Researcher: What surface does the binder cover on this target, the lipoate--protein ligase from Candidatus Bathyarchaeota archaeon?

The target sequence is: MCTPIKNGQTDLALSRQRIHTADYKAPGGKLVRVTIIEDSGIIRQAQITGDFFLLPEESLTRLEQSLIGIMITESAVKKVVDDFFTETGAQGLGVTREDFAKAITSVKEPD

The starting binder, a 69-residue minibinder, is: SEEAIIAILNELADLLLDTDDPEIKEYAKEKIRKLIRKYEKNGLSAEEIRELADEIIAEFEEFKAKHNQ

Structure prediction before any mutation:
């Protein structure tokens, strides 16, 4: 439980979820917007939107789902993204697999 | 072929999304999304996709003309 911040109980070793949003402008000008709910550096939910398309269109949900449970690091994100494109054969319109990886890792800005 | 279809869709997206105007951009995105869904659902040929893309371009130019009035 818990919120930008949140509430109570046993279970309830307090686990804080944080929401991050980043806009990444891919080379060639297409926007990739990533919103991540994370807990202790682990992705709990991801939404990816923007001025791009995937073919098949529904493959985006699979990418979003495959990010759940990984750490927000360049290497972990790159592996999940590369595996996604390899396994599905999806085609990005206006964006590359590298663009997605950079967009996702960009949610972790330095202090 | 799938390569030809992807090339047409990329060309369409590049043409229509070359704008900073959010209303024009959303119109373009919805038209492109509907074409992609139609392709996925019906298995359209590259020739059919080209024809639909040309129709979308014509509709888009008309929308832009009205939007700028």
């Amino acid at each position: 439980m818990c919120t930008p911040i949140k509430n109570g109980q046993t279970d309830l070793a307090l686990s804080r979820q944080r929401i991050h949003t980043a806009d990444y402008k891919a080379p060639g000008g297409k926007l990739v917007r990533v919103t991540i709910i994370e807990d202790s550096g682990i992705i709990r939910q991801a939404q990816i939107t923007g001025d791009f398309f995937l073919l098949p269109e529904e493959s985006l949900t699979r990418l979003e789902q495959s990010l759940i449970g990984i750490m927000i690091t360049e290497s972990a994100v790159k592996k999940v993204v590369d595996d996604f494109f390899t396994e599905t054969g999806a085609q990005g319109l206006g964006v590359t697999r590298e663009d997605f990886a950079k967009a996702i890792t960009s949610v972790k800005e330095p202090d | 072929s799938e390569e030809a279809i992807i090339a047409i869709l990329n060309e369409l997206a590049d043409l229509l999304l070359d704008t900073d105007d959010p209303e024009i951009k959303e119109y373009a995105k919805e038209k492109i999304r509907k074409l992609i869904r139609k392709y996925e659902k019906n298995g359209l040929s590259a020739e059919e996709i080209r024809e639909l893309a040309d129709e979308i371009i014509a509709e888009f130019e008309e929308f832009k003309a009205k939007h700028n009035q």

Modeller: It covers a hydrophobic patch on the target's strands, made of F53, L55 and L93. Around it lie K30, D51 and G94 in loops, and E57 in a helix. Two binder helices face this surface. All the structures and binding outcomes here are computed, not measured.

Researcher: Binder L17 sits in a loop, against target K30. What would you anticipate for binding with L17I?

Modeller: A predicted improvement, so this mutant becomes the running best. I17 keeps K30 and also reaches target D51, while binder A13 now meets target F53. Branching closer to the backbone may suit this corner better.

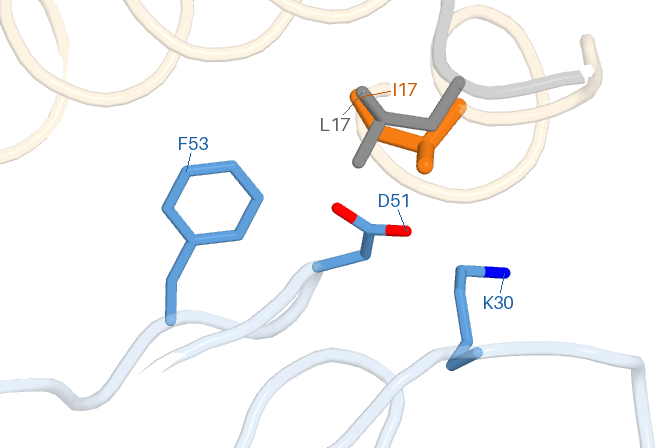
L17I is shown near target K30, D51 and F53, with the old side chain gray, the new one orange and target residues blue. These views use one predicted model apiece and draw its polar contacts as dashes; the text follows the consensus of the predictions, so the two can differ.

Researcher: That A13, in the first helix, rests on target F53. Does A13I loosen the hold?

Modeller: No, the predicted hold is far firmer, and the swap joins L17I in the running best. I13 touches target F53, L93 and G94, and binder I36 regains a contact with L93. The larger side chain probably fills hydrophobic space that alanine leaves empty.

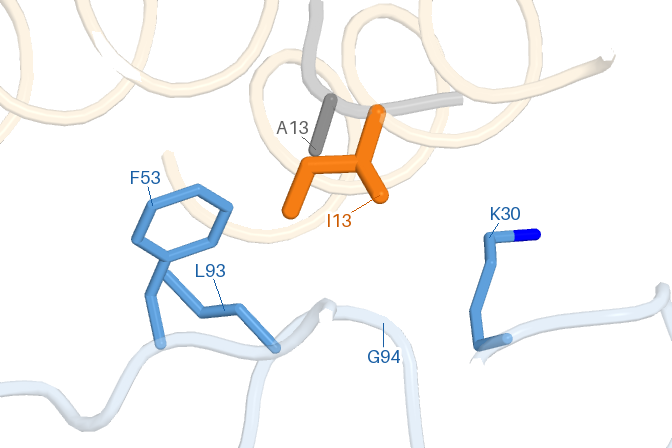
A13I is shown with target K30, F53, L93 and G94.

Researcher: Binder R37, in the second helix, forms a salt bridge with target E57. Does R37E weaken the interaction?

Modeller: No, it is essentially unaffected in the prediction, and the running best stands. E37 trades the bridge for a like charge near E57. That pairing seems to matter little, perhaps because water screens it.

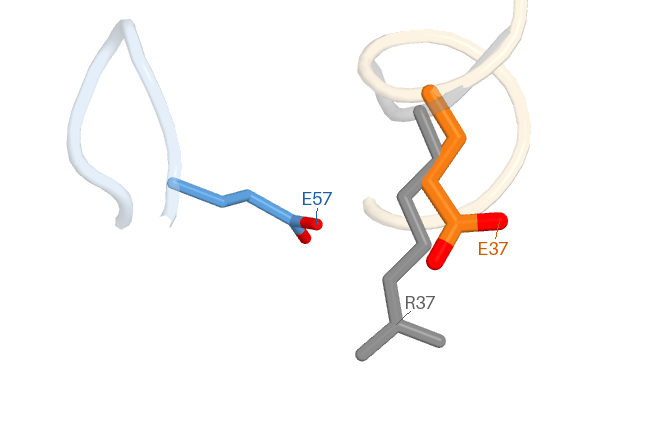
R37E is shown with target E57.

Researcher: Binder I13 contacts target F53, L93 and G94. Is the I13M mutant a poorer binder than the running best?

Modeller: No, it is predicted to be equivalent, so isoleucine stays. M13 keeps F53 and L93 and exchanges G94 for target F52, while binder R33 settles against F53. Either sizeable hydrophobic side chain apparently fills the space.

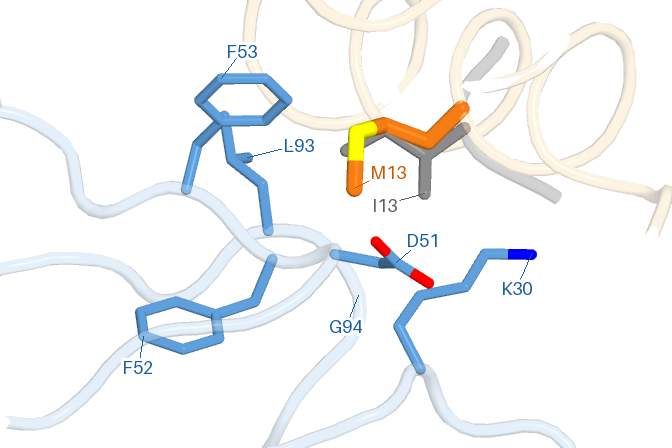
I13M is shown with target K30, D51, F52, F53, L93 and G94.

Researcher: In the second helix, binder K25 packs and pairs with target D51. Binder E40 lies against target L55 and P56 and hydrogen-bonds to the backbone of E57, close to that residue's negative charge. Does K25E+E40W retain, exceed or fall short of the running best's binding?

Modeller: It is predicted to fall short. E25 puts a like charge beside D51. W40 keeps L55 and P56 and removes a repulsion, but loses the hydrogen bond. Either swap could be responsible.

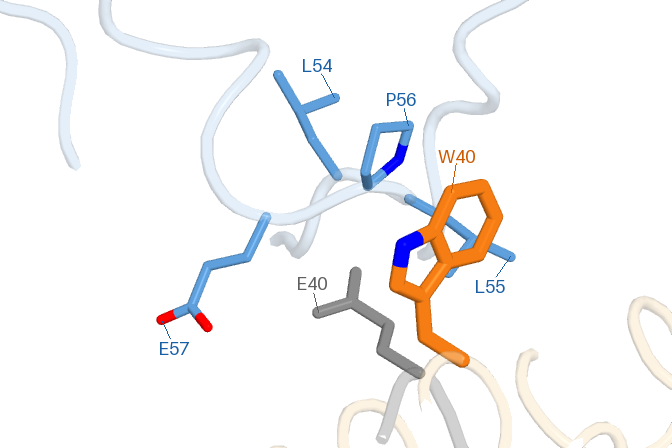
E40W is shown with target L54, L55, P56 and E57.

Researcher: What would you expect from K25A alone, at the lysine that pairs with target D51?

Modeller: A predicted decline. A25 makes no lasting contact, and binder K29 loses its hydrogen bond to the backbone of target G50. Since alanine brings no repulsion, the lysine itself seems useful, and its loss could also explain the K25E+E40W result.

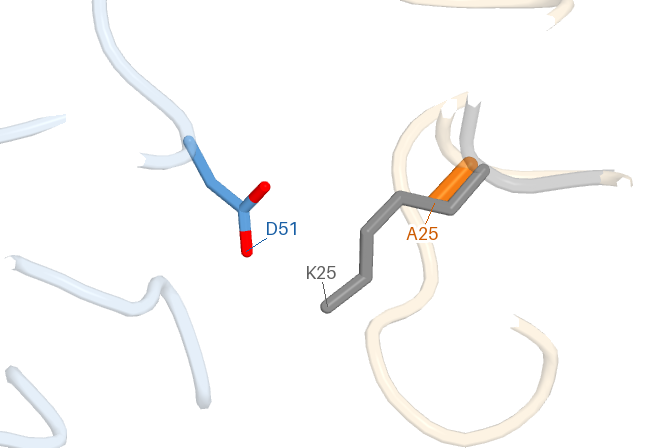
K25A is shown with target D51.

Researcher: That K29, a helical turn along, also pairs with target D51 and leans on F53, while binder R37 pairs with target E57. Does K29E+R37M reduce the hold?

Modeller: Yes, the modelled hold is greatly reduced. E29 still touches F53, but loses the G50 bond and faces D51 with a like charge. M37 only grazes E57, and binder R33 gains contact with F53. Given the tolerance for R37E, I suspect K29E, though this pair cannot establish that.

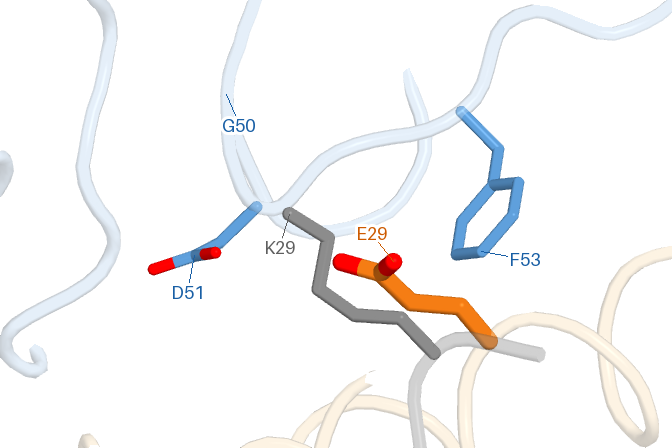
K29E is shown with target G50, D51 and F53.

Researcher: Also in the second helix, binder R33 just brushes target F53 and E57, and binder Y39 rests on target L55. Does R33F+Y39I weaken the interaction?

Modeller: Yes, the predicted interaction is much weaker. No reliable bound arrangement emerges, so there are no new contacts to interpret and no way to divide the blame.

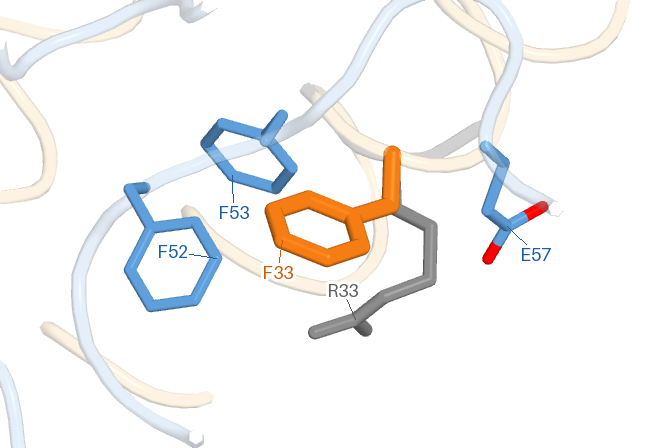
R33F is shown near target F52, F53 and E57, with the mutant laid onto the earlier design's pose.

Researcher: Take R33F alone, replacing that light touch on target F53 and E57. Is this mutant a poorer binder than the running best?

Modeller: Yes, far poorer by prediction, again without a dependable placement. R33F is therefore damaging by itself, and the effect of Y39I stays unknown. Arginine's sparse contacts don't explain this, though its charge or flexibility may matter near the acidic E57.

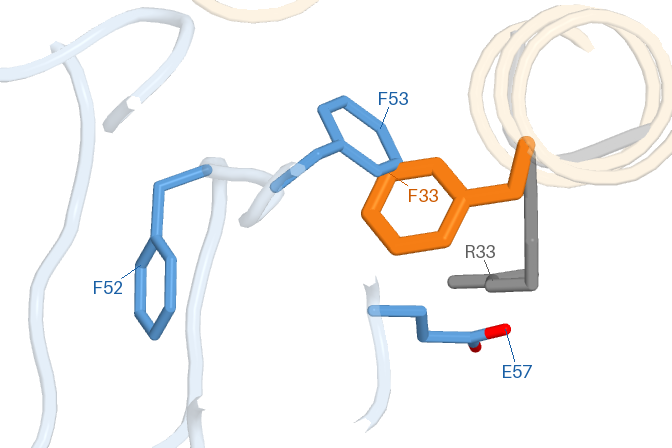
R33F is shown with target F52, F53 and E57, with the mutant overlaid on the earlier design's pose.

Researcher: Binder Y39 covers target L55. Does Y39P retain, exceed or fall short of the running best's binding?

Modeller: It falls far short in the prediction, with no trustworthy position on the target. Proline removes the aromatic ring and cannot donate a helical backbone hydrogen bond, so lost packing and a distorted helix are both plausible causes.

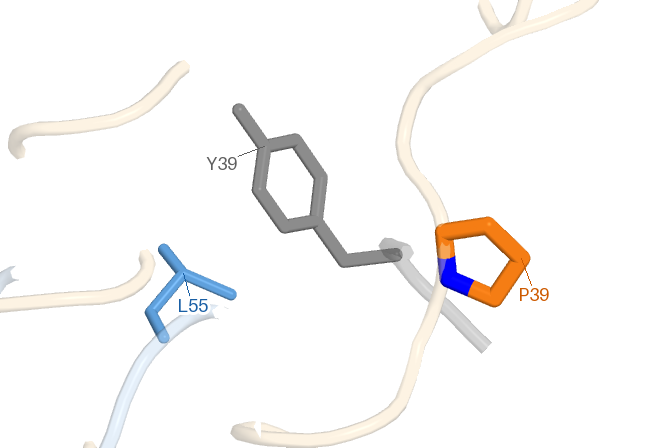
Y39P is shown near target L55, with the mutant laid onto the earlier design's pose.

Researcher: In the middle of the second helix, binder I32 touches target F53, and binder I36 touches F53 and L93. What would you anticipate from I32Y+I36F?

Modeller: A large predicted decline, and the complex has no convincing arrangement. Two aromatic rings may overcrowd a patch that the isoleucines already fit, although neither swap is tested separately.

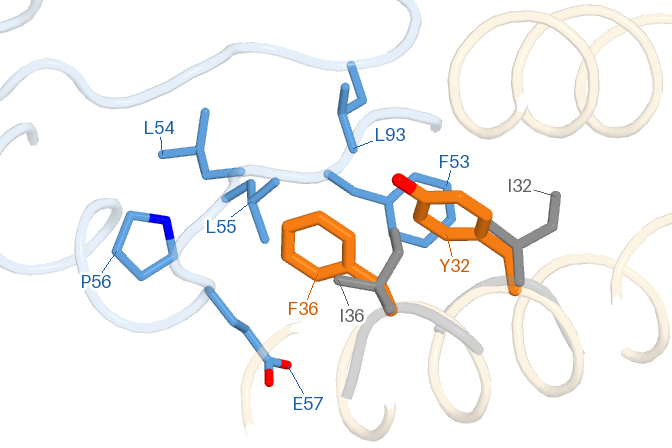
I32Y+I36F is shown near target F53, L54, L55, P56, E57 and L93, with the mutant overlaid on the earlier design's pose.

Researcher: Binder I5 and L15, in the first helix, have no steady contact with the target. Does I5V+L15K loosen the hold?

Modeller: No, the predicted hold becomes firmer, and both swaps enter the running best. V5 and K15 make no steady target contact either, so the interface doesn't explain the gain. An effect on the binder's own fold or surface is possible, but neither swap can take the credit alone.

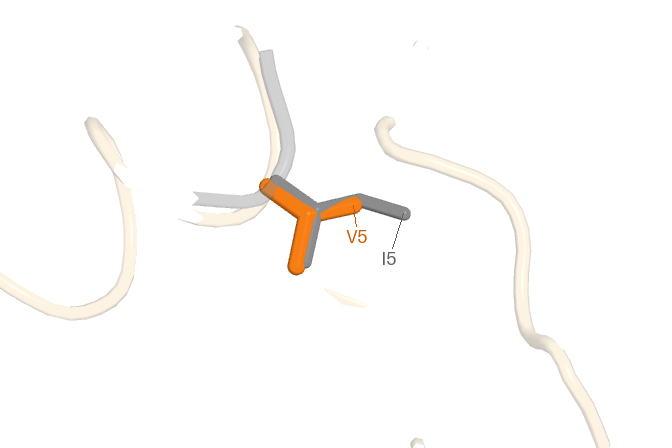
I5V is shown, with no target residue close enough to be drawn.

Researcher: Binder I13 now lies against target K30, F53 and L93, and binder I32 against F53. Does I13V+I32E weaken the interaction?

Modeller: Yes, severely, according to the prediction. V13 reaches only K30. E32 stays on F53 and forms a salt bridge with K30, and binder R33 gains contact with F53. However, binder D14 loses its own bridge to K30, and binder I17 loses its backbone hydrogen bond to K30 and its contact with D51. Reduced hydrophobic filling and a charge on the patch could both contribute.

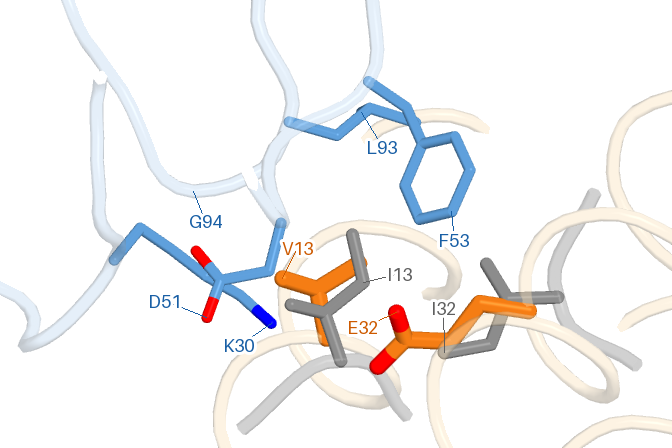
I13V+I32E is shown with target K30, D51, F53, L93 and G94.

Researcher: Binder K29 engages target G50, D51 and F53. Is the K29I mutant a poorer binder than the running best?

Modeller: Yes, it is predicted to be poorer. I29 keeps only F53, and binder I17 loses its K30 hydrogen bond and its touch on F53. Binder I13 gains target G94 and binder D20 pairs with the target's K25, apparently without compensating. Packing alone seems unable to replace the lysine's polar bonds.

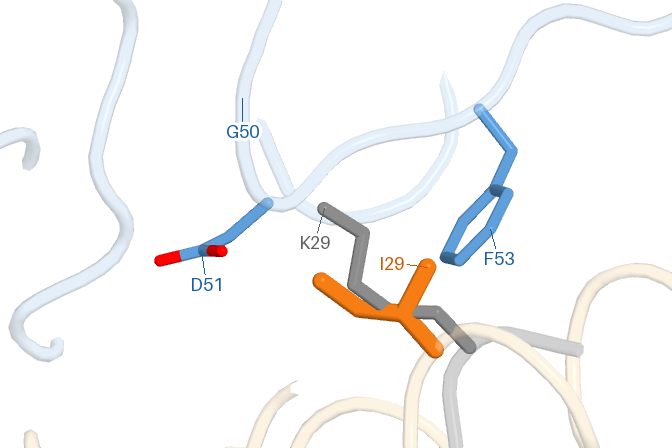
K29I is shown with target G50, D51 and F53.

Researcher: Binder R33 only skims target F53 and E57. Does R33N retain, exceed or fall short of the running best's binding?

Modeller: It is predicted to fall short. N33 packs against F53, and the same I13 and D20 contacts appear as with K29I, while binder I17 again loses its K30 hydrogen bond. Both asparagine and phenylalanine do worse here, which suggests that arginine's length or charge helps in a way its contacts don't reveal.

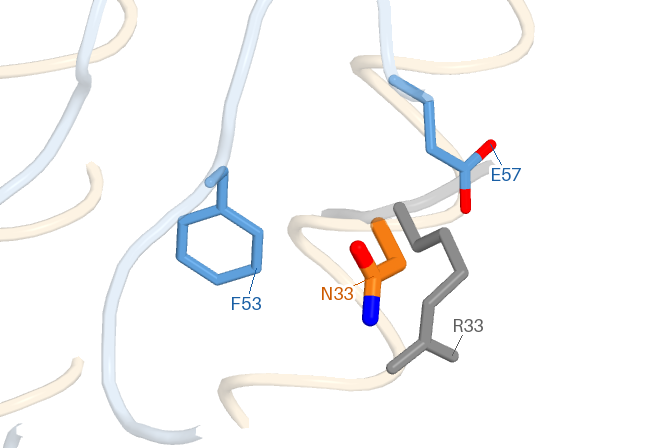
R33N is shown with target F53 and E57.

Researcher: What would you expect from K29E alone, at the lysine that bonds to target G50 and D51 and leans on F53?

Modeller: A steep predicted decline. E29 keeps F53, but loses both polar bonds and sits near the negative D51. Binder I17 loses its K30 hydrogen bond and its F53 contact, and binder K25 no longer packs against D51. The drop exceeds that for K29I, consistent with repulsion adding to the cost of the lost bonds.

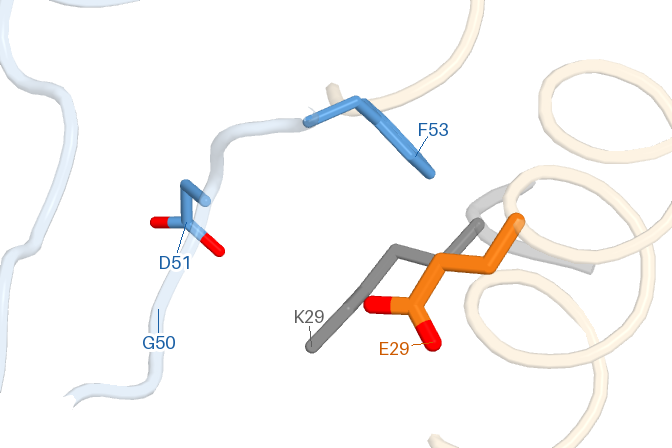
K29E is shown with target G50, D51 and F53.

Researcher: Which design is best overall?

Modeller: The one carrying I5V+A13I+L15K+L17I. It is predicted to bind far better than the starting design, with a confidently modelled interface.

Its sequence is: SEEAVIAILNELIDKLIDTDDPEIKEYAKEKIRKLIRKYEKNGLSAEEIRELADEIIAEFEEFKAKHNQ

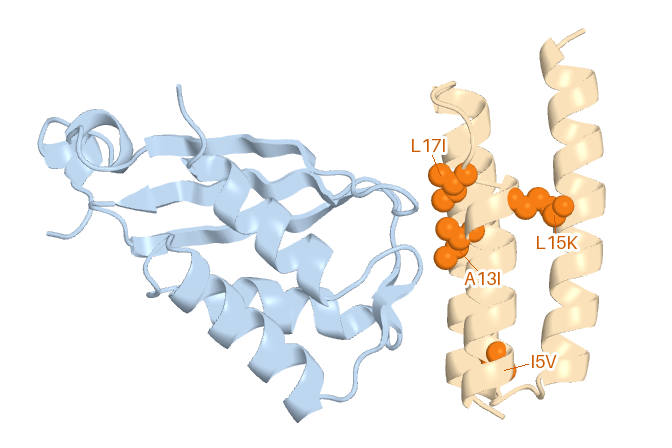
The whole final complex is shown with the target pale blue, the binder pale orange and the side chains that differ from the start as orange spheres.

Researcher: What does this target want from a binder?

Modeller: The predictions favor a well-filled hydrophobic center with polar bonds around it. Binder I6, L9, I13, I32 and I36 cover target F53 and L93, and binder Y39 covers L55. Position 13 gives the largest gain and suits isoleucine or methionine, while position 17 prefers isoleucine to leucine.

Beside target D51, they favor lysines at binder positions 25 and 29, with K29 also bonding to the backbone of target G50. Binder N10 bonds to target G94, and binder D14 pairs with target K30, though neither is tested by a swap. Arginine is preferred at position 33, whereas position 37 tolerates a reversed charge. Away from the interface, V5 and K15 help as a pair.

The predictions argue against an acidic side chain facing D51, removing either of those lysines, phenylalanine or asparagine at 33, and proline at 39. They also disfavor aromatics at both 32 and 36, and valine at 13 combined with glutamate at 32.